# Mutations in an antibody Fv modelled against Mycobacterium tuberculosis MPT63

Target, immunogenic protein MPT63: AYPITGKLGSELTMTDTVGQVVLGWKVSDLKSSTAVIPGYPVAGQVWEATATVNAIRGSVTPAVSQFNARTADGINYRVLWQAAGPDTISGATIPQGEQSTGKIYFDVTGPSPTIVAMNNGMEDLLIWEP

Starting Fv: VH: QVQLVQSGAEVKKPGASVKVSCKASGYTFTTSIMEWVRQAPRQGLEWMGEIIPENGQTRLNQKFKDRVTMTRDTSTSTVYMELSSLRSEDTAVYYCARYKGKYALDYWGQGTLVTVSS VL: DIVMTQTPLSLSVTPGQPASISCRSSQSLYNEKNPKSLYWYLHKPGQPPQLLIYEISNRFSGVPDRFSGSGSGTDFTLKISRVEAEDVGVYYCMQIAGGSFTFGGGTKVEIK

Predicted starting complex, target first:
Amino acid sequence: AYPITGKLGSELTMTDTVGQVVLGWKVSDLKSSTAVIPGYPVAGQVWEATATVNAIRGSVTPAVSQFNARTADGINYRVLWQAAGPDTISGATIPQGEQSTGKIYFDVTGPSPTIVAMNNGMEDLLIWEP
Amino acid sequence: QVQLVQSGAEVKKPGASVKVSCKASGYTFTTSIMEWVRQAPRQGLEWMGEIIPENGQTRLNQKFKDRVTMTRDTSTSTVYMELSSLRSEDTAVYYCARYKGKYALDYWGQGTLVTVSS
Amino acid sequence: DIVMTQTPLSLSVTPGQPASISCRSSQSLYNEKNPKSLYWYLHKPGQPPQLLIYEISNRFSGVPDRFSGSGSGTDFTLKISRVEAEDVGVYYCMQIAGGSFTFGGGTKVEIK
Repeated sequence: AYPITGKLGSELTMTDTVGQVVLGWKVSDLKSSTAVIPGYPVAGQVWEATATVNAIRGSVTPAVSQFNARTADGINYRVLWQAAGPDTISGATIPQGEQSTGKIYFDVTGPSPTIVAMNNGMEDLLIWEP
Repeated sequence: QVQLVQSGAEVKKPGASVKVSCKASGYTFTTSIMEWVRQAPRQGLEWMGEIIPENGQTRLNQKFKDRVTMTRDTSTSTVYMELSSLRSEDTAVYYCARYKGKYALDYWGQGTLVTVSS
Repeated sequence: DIVMTQTPLSLSVTPGQPASISCRSSQSLYNEKNPKSLYWYLHKPGQPPQLLIYEISNRFSGVPDRFSGSGSGTDFTLKISRVEAEDVGVYYCMQIAGGSFTFGGGTKVEIK
């Protein structure tokens, strides 16, 4: 049952609907960032986190657009998933047994976030908290 | 030095339940899947199902779906398989085995003999 | 469930001679998410099963190079180039492409 909650830096596990694909996500180092996001009119302060996806069983196409940075009071800042760069986490499919690591970025226009959440548009799936 | 250590042999009467434990060491328990496989006397290997230790989610062979419960305790790195409403044909050696990355059932426990007899 | 059929059911082999074990699935084991869904195991007397070949053709750590796996689709083969006394046991293929994992019926290998 979702959401699955853990501490920042821990790996949280999810599956596809039938349980044949199994993947883990780890999110750490949520902090303000000096990164420049070409092509995005950033309104606030850029923040970043480091995300790792692990293909435990089956190949995985990472849903990199599902991240939000979140304040303790529930304010969400959507990931800047269209940001391109060598450090940005790749959305490319990864083979079974492999992993991919990269940065996720947020445009923080209000209070500082302390939480990262993956949300599929209907519900939270994974939540990383301090 | 991956190691899976199972609980000892059990003798049960028909209709009873058995709970077999499998304690893991030597790897990160929560980033893998644990499989359960059995072998009845003079028979081949039969997959019973699996558990994802990190979140407790299971996937079960339909043959056993109504009689098998799988659980885990992450604080002790232990998984459990409970088989209820035992019948004589459930006499078998029960194994836990790890699934990690490319390696399906790469390390196995020593096996737990369960004997069901009147 | 995907049915896995192994042949032969048993082999009696002179030491140093080759052996070949066939495994055939009731439907293709190709899966876009996990395209190499076939594994081989050896169950020696008195021991739990051990992984020999993962993802059709890759030897697991510590497995001698006399073991090789091959195949695709529905037809798969395990070969032992020179059977040794320590190779005695029952060999199983296993598929992970379907909703349940299933094993072949086993092939017993003996020394004659």

The site comprised target Ile4 and the segments Glu11–Val22, Ala55–Ser59 and Pro95–Glu98, which span both strands and loops. Target Arg57 formed salt bridges with VH Glu35 and VH Glu50. Numbering is sequential along each chain, and residues without a VH or VL label belong to the target. All structures and binding outcomes were computed, not measured. Each round was built on, and compared with, the best design so far.

## Round 1: VH Y99Q/VL F101D

VH Tyr99 (CDR-H3) lay against Arg57 and hydrogen-bonded to Gln96, while VL Phe101 (CDR-L3) grazed Arg57. Under this variant, interaction was predicted to be strongly disfavoured, and the starting design was retained. No reliable binding geometry emerged; removing two aromatic rings beside Arg57 may have left that residue poorly supported.

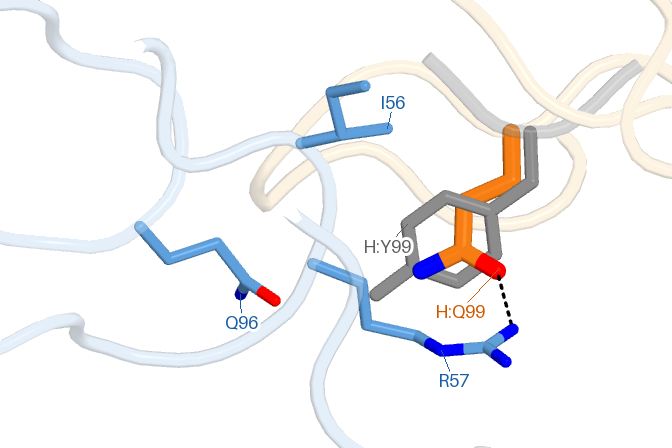
VH Y99Q beside Ile56, Arg57 and Gln96, with the old side chain grey, the new one orange and target residues blue. Throughout, dashed lines are the polar contacts of just the one model drawn; only those that persist from model to model count as bonds in the text.

## Round 2: VL N34F/A97V

VL Asn34 (CDR-L1) hydrogen-bonded to Gln96, and the backbone of VL Ala97 (CDR-L3) to Gln20. In silico, the pair raised affinity greatly, and both mutations were carried forward.

VL Phe34 rested against Gln20, Val21, Arg57 and Gly58, while VL Val97 kept the backbone bond. VL Phe101 settled onto Arg57, and the VH Gly101 backbone switched its bond from Ile56 to Gln96. Surface buried by the new ring probably outweighed the lost polar contacts, although neither mutation was tested alone.

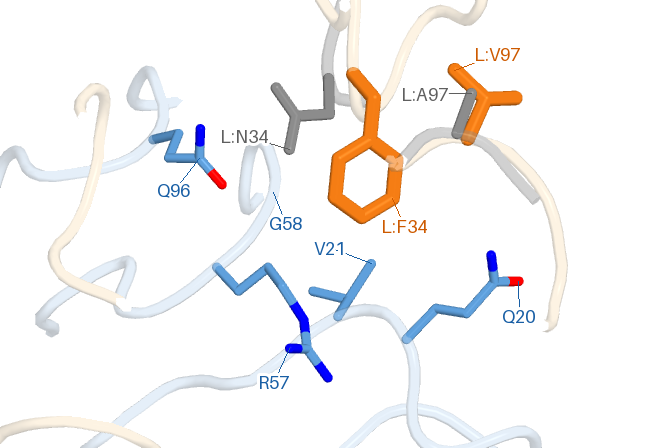
VL N34F/A97V with Gln20, Val21, Arg57, Gly58 and Gln96.

## Round 3: VL E32Y/F101E

The backbone of VL Glu32 (CDR-L1) bonded to Ser59, and VL Phe101 lay against Arg57. The pair seemed to diminish predicted affinity and was dropped. VL Tyr32 lost the Ser59 bond, while VL Glu101 formed a salt bridge with Arg57. With two glutamates already serving that arginine, a third may not have repaid the cost of shedding its water.

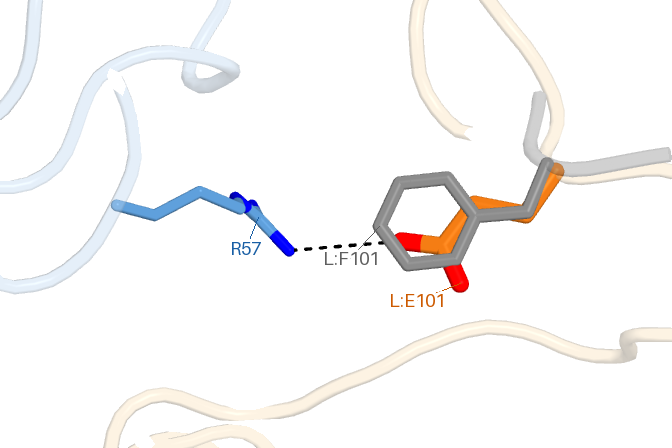
VL F101E beside Arg57.

## Round 4: VH E54Q/VL G99A

VH Glu54 (CDR-H2) bonded to the backbone and side chain of Thr13; VL Gly99 (CDR-L3) scarcely reached Gln20. Interaction was predicted to be slightly favoured, and both mutations were kept. VH Gln54 retained the bond to the Thr13 backbone and added contact with Leu12, whereas VL Ala99 remained peripheral. A neutral amide may have suited the neighbourhood of acidic Glu11 better than a carboxylate.

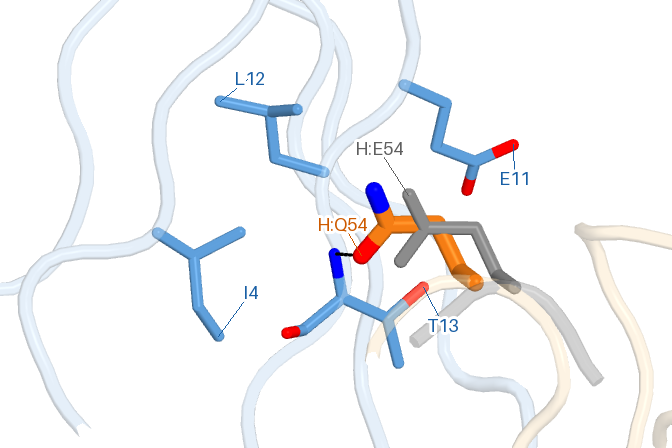
VH E54Q with Ile4, Glu11, Leu12 and Thr13.

## Round 5: VH N55Q/VL K33L

VH Asn55 (CDR-H2) touched Ile4 and bonded to the Thr13 backbone. VL Lys33 (CDR-L1) touched Val21 and shared a backbone bond with Ser59. In silico, the pair lowered affinity and was discarded. VH Gln55 added a bond to Thr13, but VH Ile52 and VH Gln54 lost their packing there, and VL Leu33 left Val21. The longer amide may have displaced its neighbours.

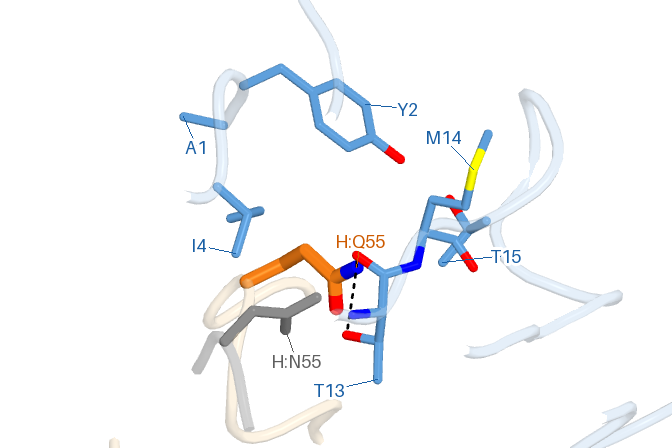
VH N55Q with Ile4, Thr13, Met14 and Thr15.

## Round 6: VH N55I/VL K33Y

The same two residues, facing Ile4 and Thr13 on one side and Val21 and Ser59 on the other, were mutated again. The pair appeared to diminish computed affinity and was not kept. VL Tyr33 preserved the lysine's contacts, whereas VH Ile55 still touched Ile4 but could not bond to Thr13, a plausible source of the loss.

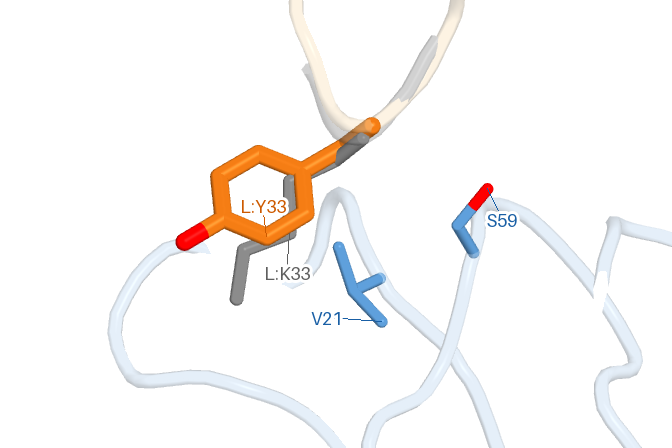
VL K33Y with Val21 and Ser59.

## Round 7: VH T31S

VH Thr31 (CDR-H1) only brushed Glu11 and Ile56. With serine, interaction was predicted to be slightly favoured, and the mutation was adopted. VH Ser31 hydrogen-bonded to Glu11, perhaps because its hydroxyl could orient more freely without threonine's methyl group.

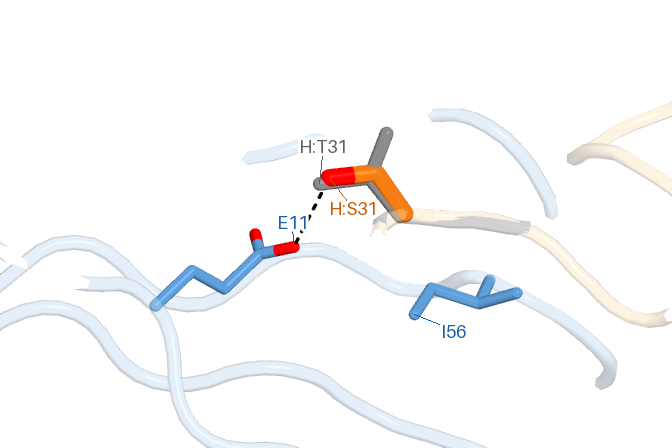
VH T31S with Glu11 and Ile56.

## Round 8: VH Y99H

VH Tyr99 lay against Arg57 and Gln96 and bonded to the latter. In silico, histidine lowered affinity, so tyrosine stayed. VH His99 kept only the Arg57 contact. VH Gly101 and VL Tyr39 also lost their bonds to Gln96, and VL Phe101 left Arg57, suggesting that the larger ring had organised its surroundings.

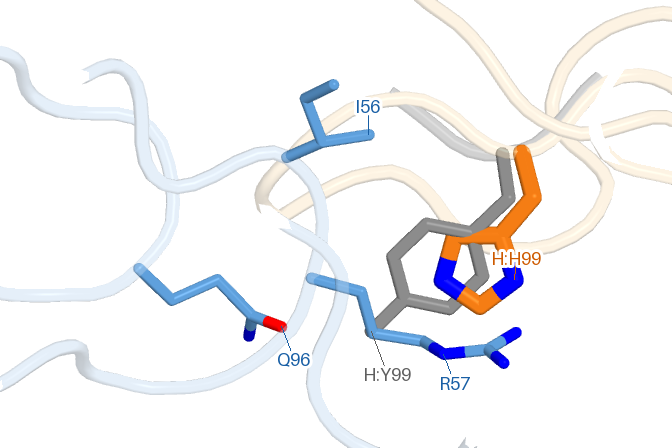
VH Y99H with Ile56, Arg57 and Gln96.

## Round 9: VL K36Y/F60A

Neither VL Lys36 (CDR-L1) nor VL Phe60 (CDR-L2) touched the target consistently. The pair seemed to leave predicted affinity intact and was not adopted. The replacements likewise made no lasting contact.

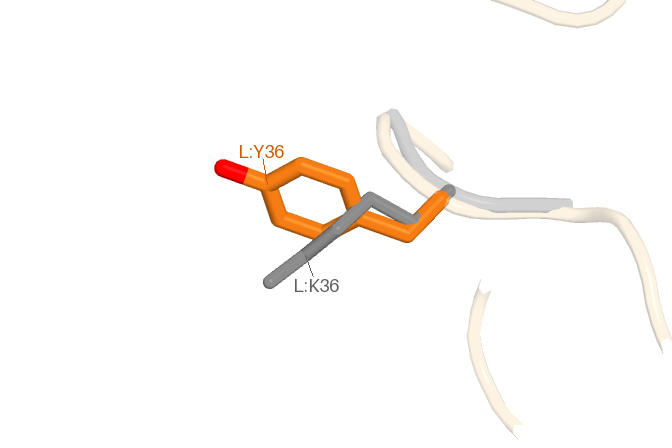
VL K36Y, with no target residue near enough to draw.

## Round 10: VH S31N

VH Ser31 hydrogen-bonded to Glu11. With asparagine, interaction was predicted to be essentially unaffected, and serine was retained. VH Asn31 merely skimmed target Glu11, Asn54 and Ile56, implying that the serine's bond was worth little.

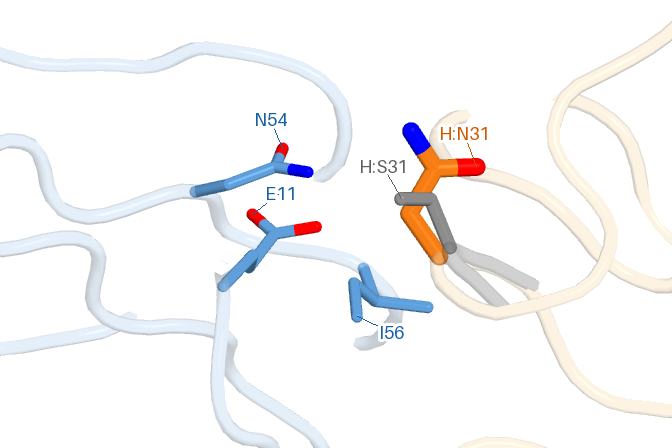
VH S31N with target Glu11, Asn54 and Ile56.

## Round 11: VH Y103E/L105F

VH Tyr103 and VH Leu105 (CDR-H3) had no persistent target contacts. In silico, the pair did not appreciably alter affinity and was set aside. Neither new residue engaged the target. Nearby, VH Lys102 gained packing against Glu98 while VH Tyr99 lost it against Gln96, changes that may have cancelled.

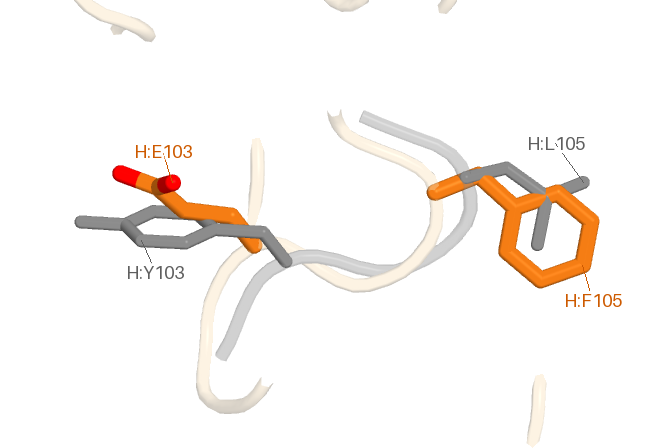
VH Y103E/L105F, with no target residue in drawing range.

## Round 12: VH Y103E/VL F60A

This round combined two earlier mutations at aromatic residues lacking stable target contacts. Interaction was predicted to be slightly favoured, and both were carried forward. Neither replacement acquired a partner, so the contacts did not explain the gain.

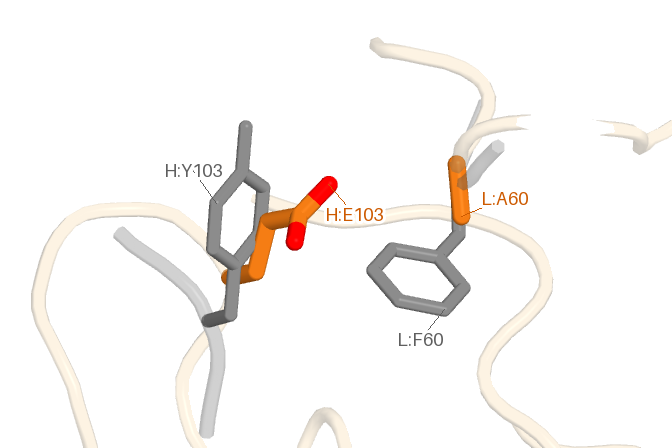
VH Y103E/VL F60A, with no target residue close enough to show.

## Round 13: VH S31V/Q54N

VH Ser31 bonded to Glu11, while VH Gln54 lay along Leu12 and Thr13 and bonded to the Thr13 backbone. In silico, the pair lowered affinity and was rejected. VH Val31, lacking a hydroxyl, lost its bond. VH Asn54 gained bonds to the Glu11 backbone and the Thr13 side chain but left Leu12. These extra bonds apparently did not offset the other changes.

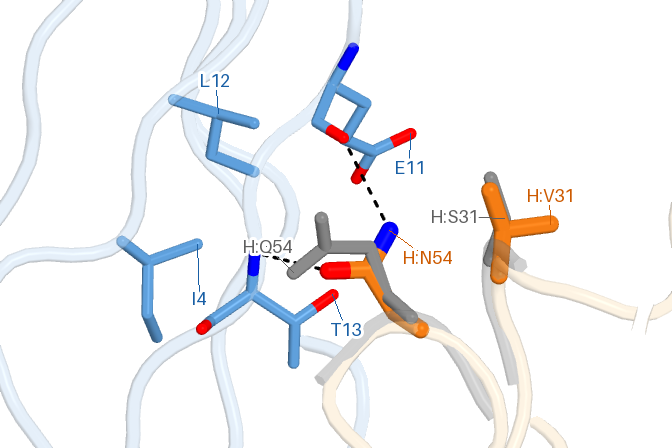
VH S31V/Q54N with Ile4, Glu11, Leu12 and Thr13.

## Round 14: VL K33T

VL Lys33 touched Val21 and paired with the Ser59 backbone. Threonine seemed to leave modelled affinity intact and was not adopted. The backbone bond survived, while VL Thr33 and VL Phe34 both lost contact with Val21. This position probably contributed mainly through its backbone, which would point to the VH mutations as the likelier liabilities in rounds 5 and 6.

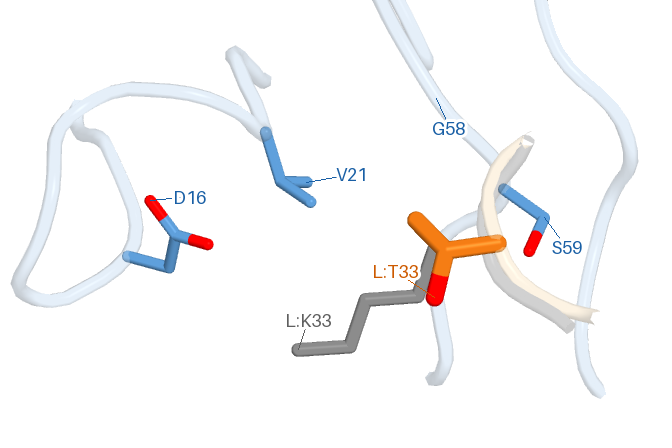
VL K33T with Asp16, Val21, Gly58 and Ser59.

## Round 15: VH Y99W/G101P

VH Tyr99 engaged Arg57 and Gln96, and the backbone of VH Gly101 (CDR-H3) bonded to Ile56 and Gln96. Interaction was predicted to be largely unaffected, and the pair was not kept.

VH Trp99 lay against Ile56 and Arg57 and bonded to the Ile56 backbone, while VH Pro101 touched Ile56 and Gly97. These gains may have balanced the loss of several bonds to Gln96 and of the salt bridge from VH Lys102 to Glu98.

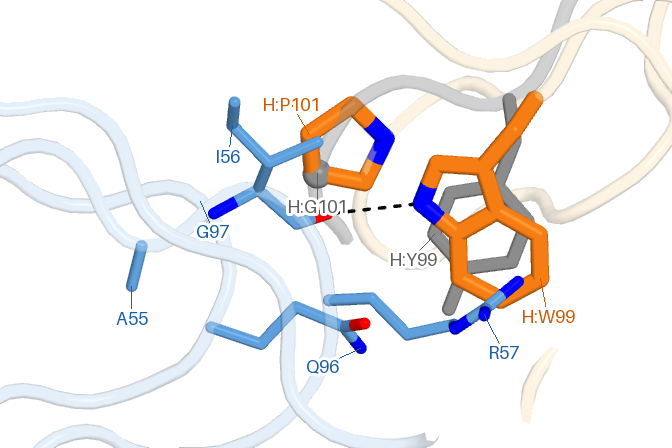
VH Y99W/G101P with Ile56, Arg57, Gln96 and Gly97.

## Round 16: VH L105F/VL K36N

Neither VH Leu105 nor VL Lys36 made sustained contact with the target. In silico, the pair lowered affinity and was dropped. The replacements made none either, yet VH Tyr99 lost packing against Gln96, VH Gly101 its bond to Ile56, and VL Lys33 its contact with Val21. The mutations may have acted indirectly by shifting their loops.

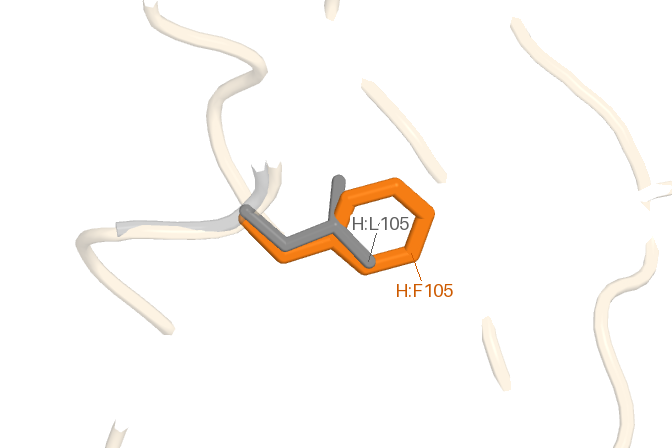
VH L105F, with no target residue near enough to draw.

## Round 17: VH Q54G/VL F34L

VH Gln54 engaged Leu12 and Thr13, and VL Phe34 covered Gln20, Val21, Arg57 and Gly58. The pair seemed to leave predicted affinity intact and was not taken forward. VL Leu34 kept all of those partners except Val21, suggesting that an aliphatic group could stand in for the ring. VH Gly54 hardly reached Thr13, so the glutamine's contacts appeared dispensable in this combination.

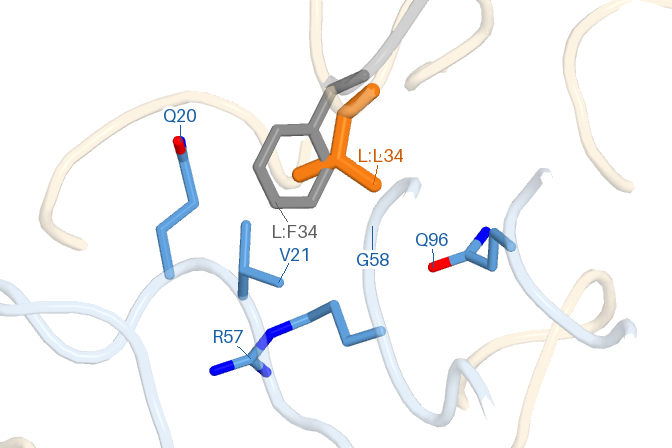
VL F34L with Gln20, Val21, Arg57, Gly58 and Gln96.

## Round 18: VH Q54L

VH Gln54, which touched Leu12 and Thr13 and bonded to the Thr13 backbone, was mutated alone. With leucine, interaction was predicted to be disfavoured, and glutamine stayed.

VH Leu54 lay against Ile4, Leu12 and Thr13, but neither it nor VH Asn55 bonded to the Thr13 backbone. Since glycine had been tolerated, the penalty probably came less from losing the amide than from disturbing the neighbouring bond or covering a polar backbone with a nonpolar group.

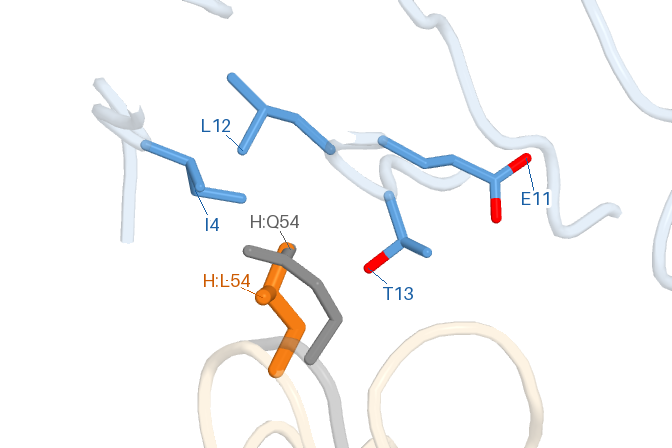
VH Q54L with Ile4, Glu11, Leu12 and Thr13.

## Round 19: VH Q54N/VL A99G

VH Gln54 engaged Leu12 and Thr13, and VL Ala99 only brushed Gln20. In silico, the pair lowered affinity and was discarded. VH Asn54 kept the glutamine's contacts and added a bond to the Glu11 backbone, while VL Gly99 stayed marginal. The contacts did not account for the decline, although both variants carrying this asparagine fared worse.

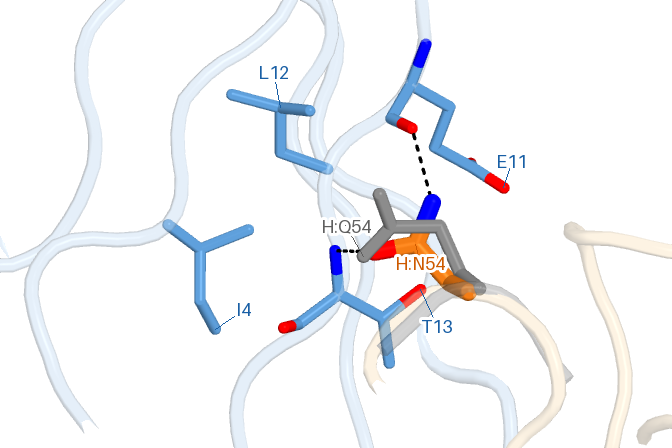
VH Q54N with Ile4, Glu11, Leu12 and Thr13.

## VH T31S/E54Q/Y103E and VL N34F/F60A/A97V/G99A

The best design overall arose in round 12: VH: QVQLVQSGAEVKKPGASVKVSCKASGYTFTSSIMEWVRQAPRQGLEWMGEIIPQNGQTRLNQKFKDRVTMTRDTSTSTVYMELSSLRSEDTAVYYCARYKGKEALDYWGQGTLVTVSS VL: DIVMTQTPLSLSVTPGQPASISCRSSQSLYNEKFPKSLYWYLHKPGQPPQLLIYEISNRASGVPDRFSGSGSGTDFTLKISRVEAEDVGVYYCMQIVGASFTFGGGTKVEIK

Its interface was modelled with confidence, and it was predicted to bind far better than the starting Fv, with the largest step in round 2.

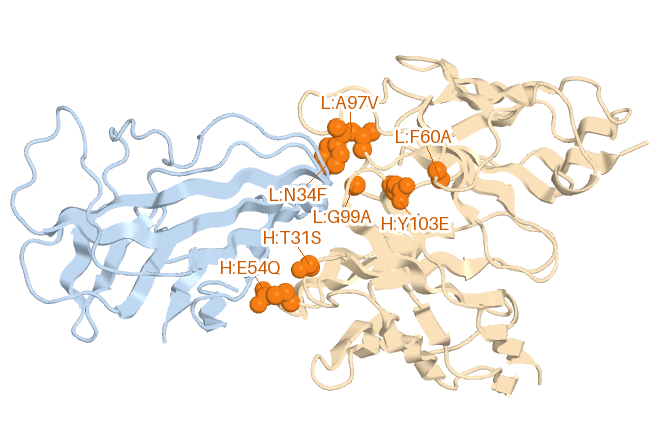
The final complex, with the target pale blue, the binder pale orange and side chains that differ from the start as orange spheres.

## What the predictions favoured against MPT63

The predictions favoured enclosing Arg57 with two acids, VH Glu35 and VH Glu50, and with bulky groups at VH Ile33, VH Tyr99, VL Phe34 and VL Phe101. VL position 34 appeared to suit a hydrophobic side chain, either phenylalanine or leucine. VH position 99 suited a large aromatic: tyrosine, or tryptophan when accompanied by VH Pro101.

Around this core, the preferred designs met the Thr13 backbone with VH Asn55 and, less critically, VH Gln54, while VH Ser31 offered a small benefit near Glu11. Binder backbone groups bonded to Gln20, Ile56 and Ser59, and both chains supplied polar partners for Gln96.

The predictions argued against histidine at VH position 99 and leucine at VH position 54. On the weaker evidence of paired mutations, they also disfavoured an acid at VL position 101, glutamine at VH position 99, asparagine at VH position 54, and replacement of VH Asn55. An added hydrogen bond or salt bridge did not reliably improve predicted affinity, particularly when existing packing was lost along the way.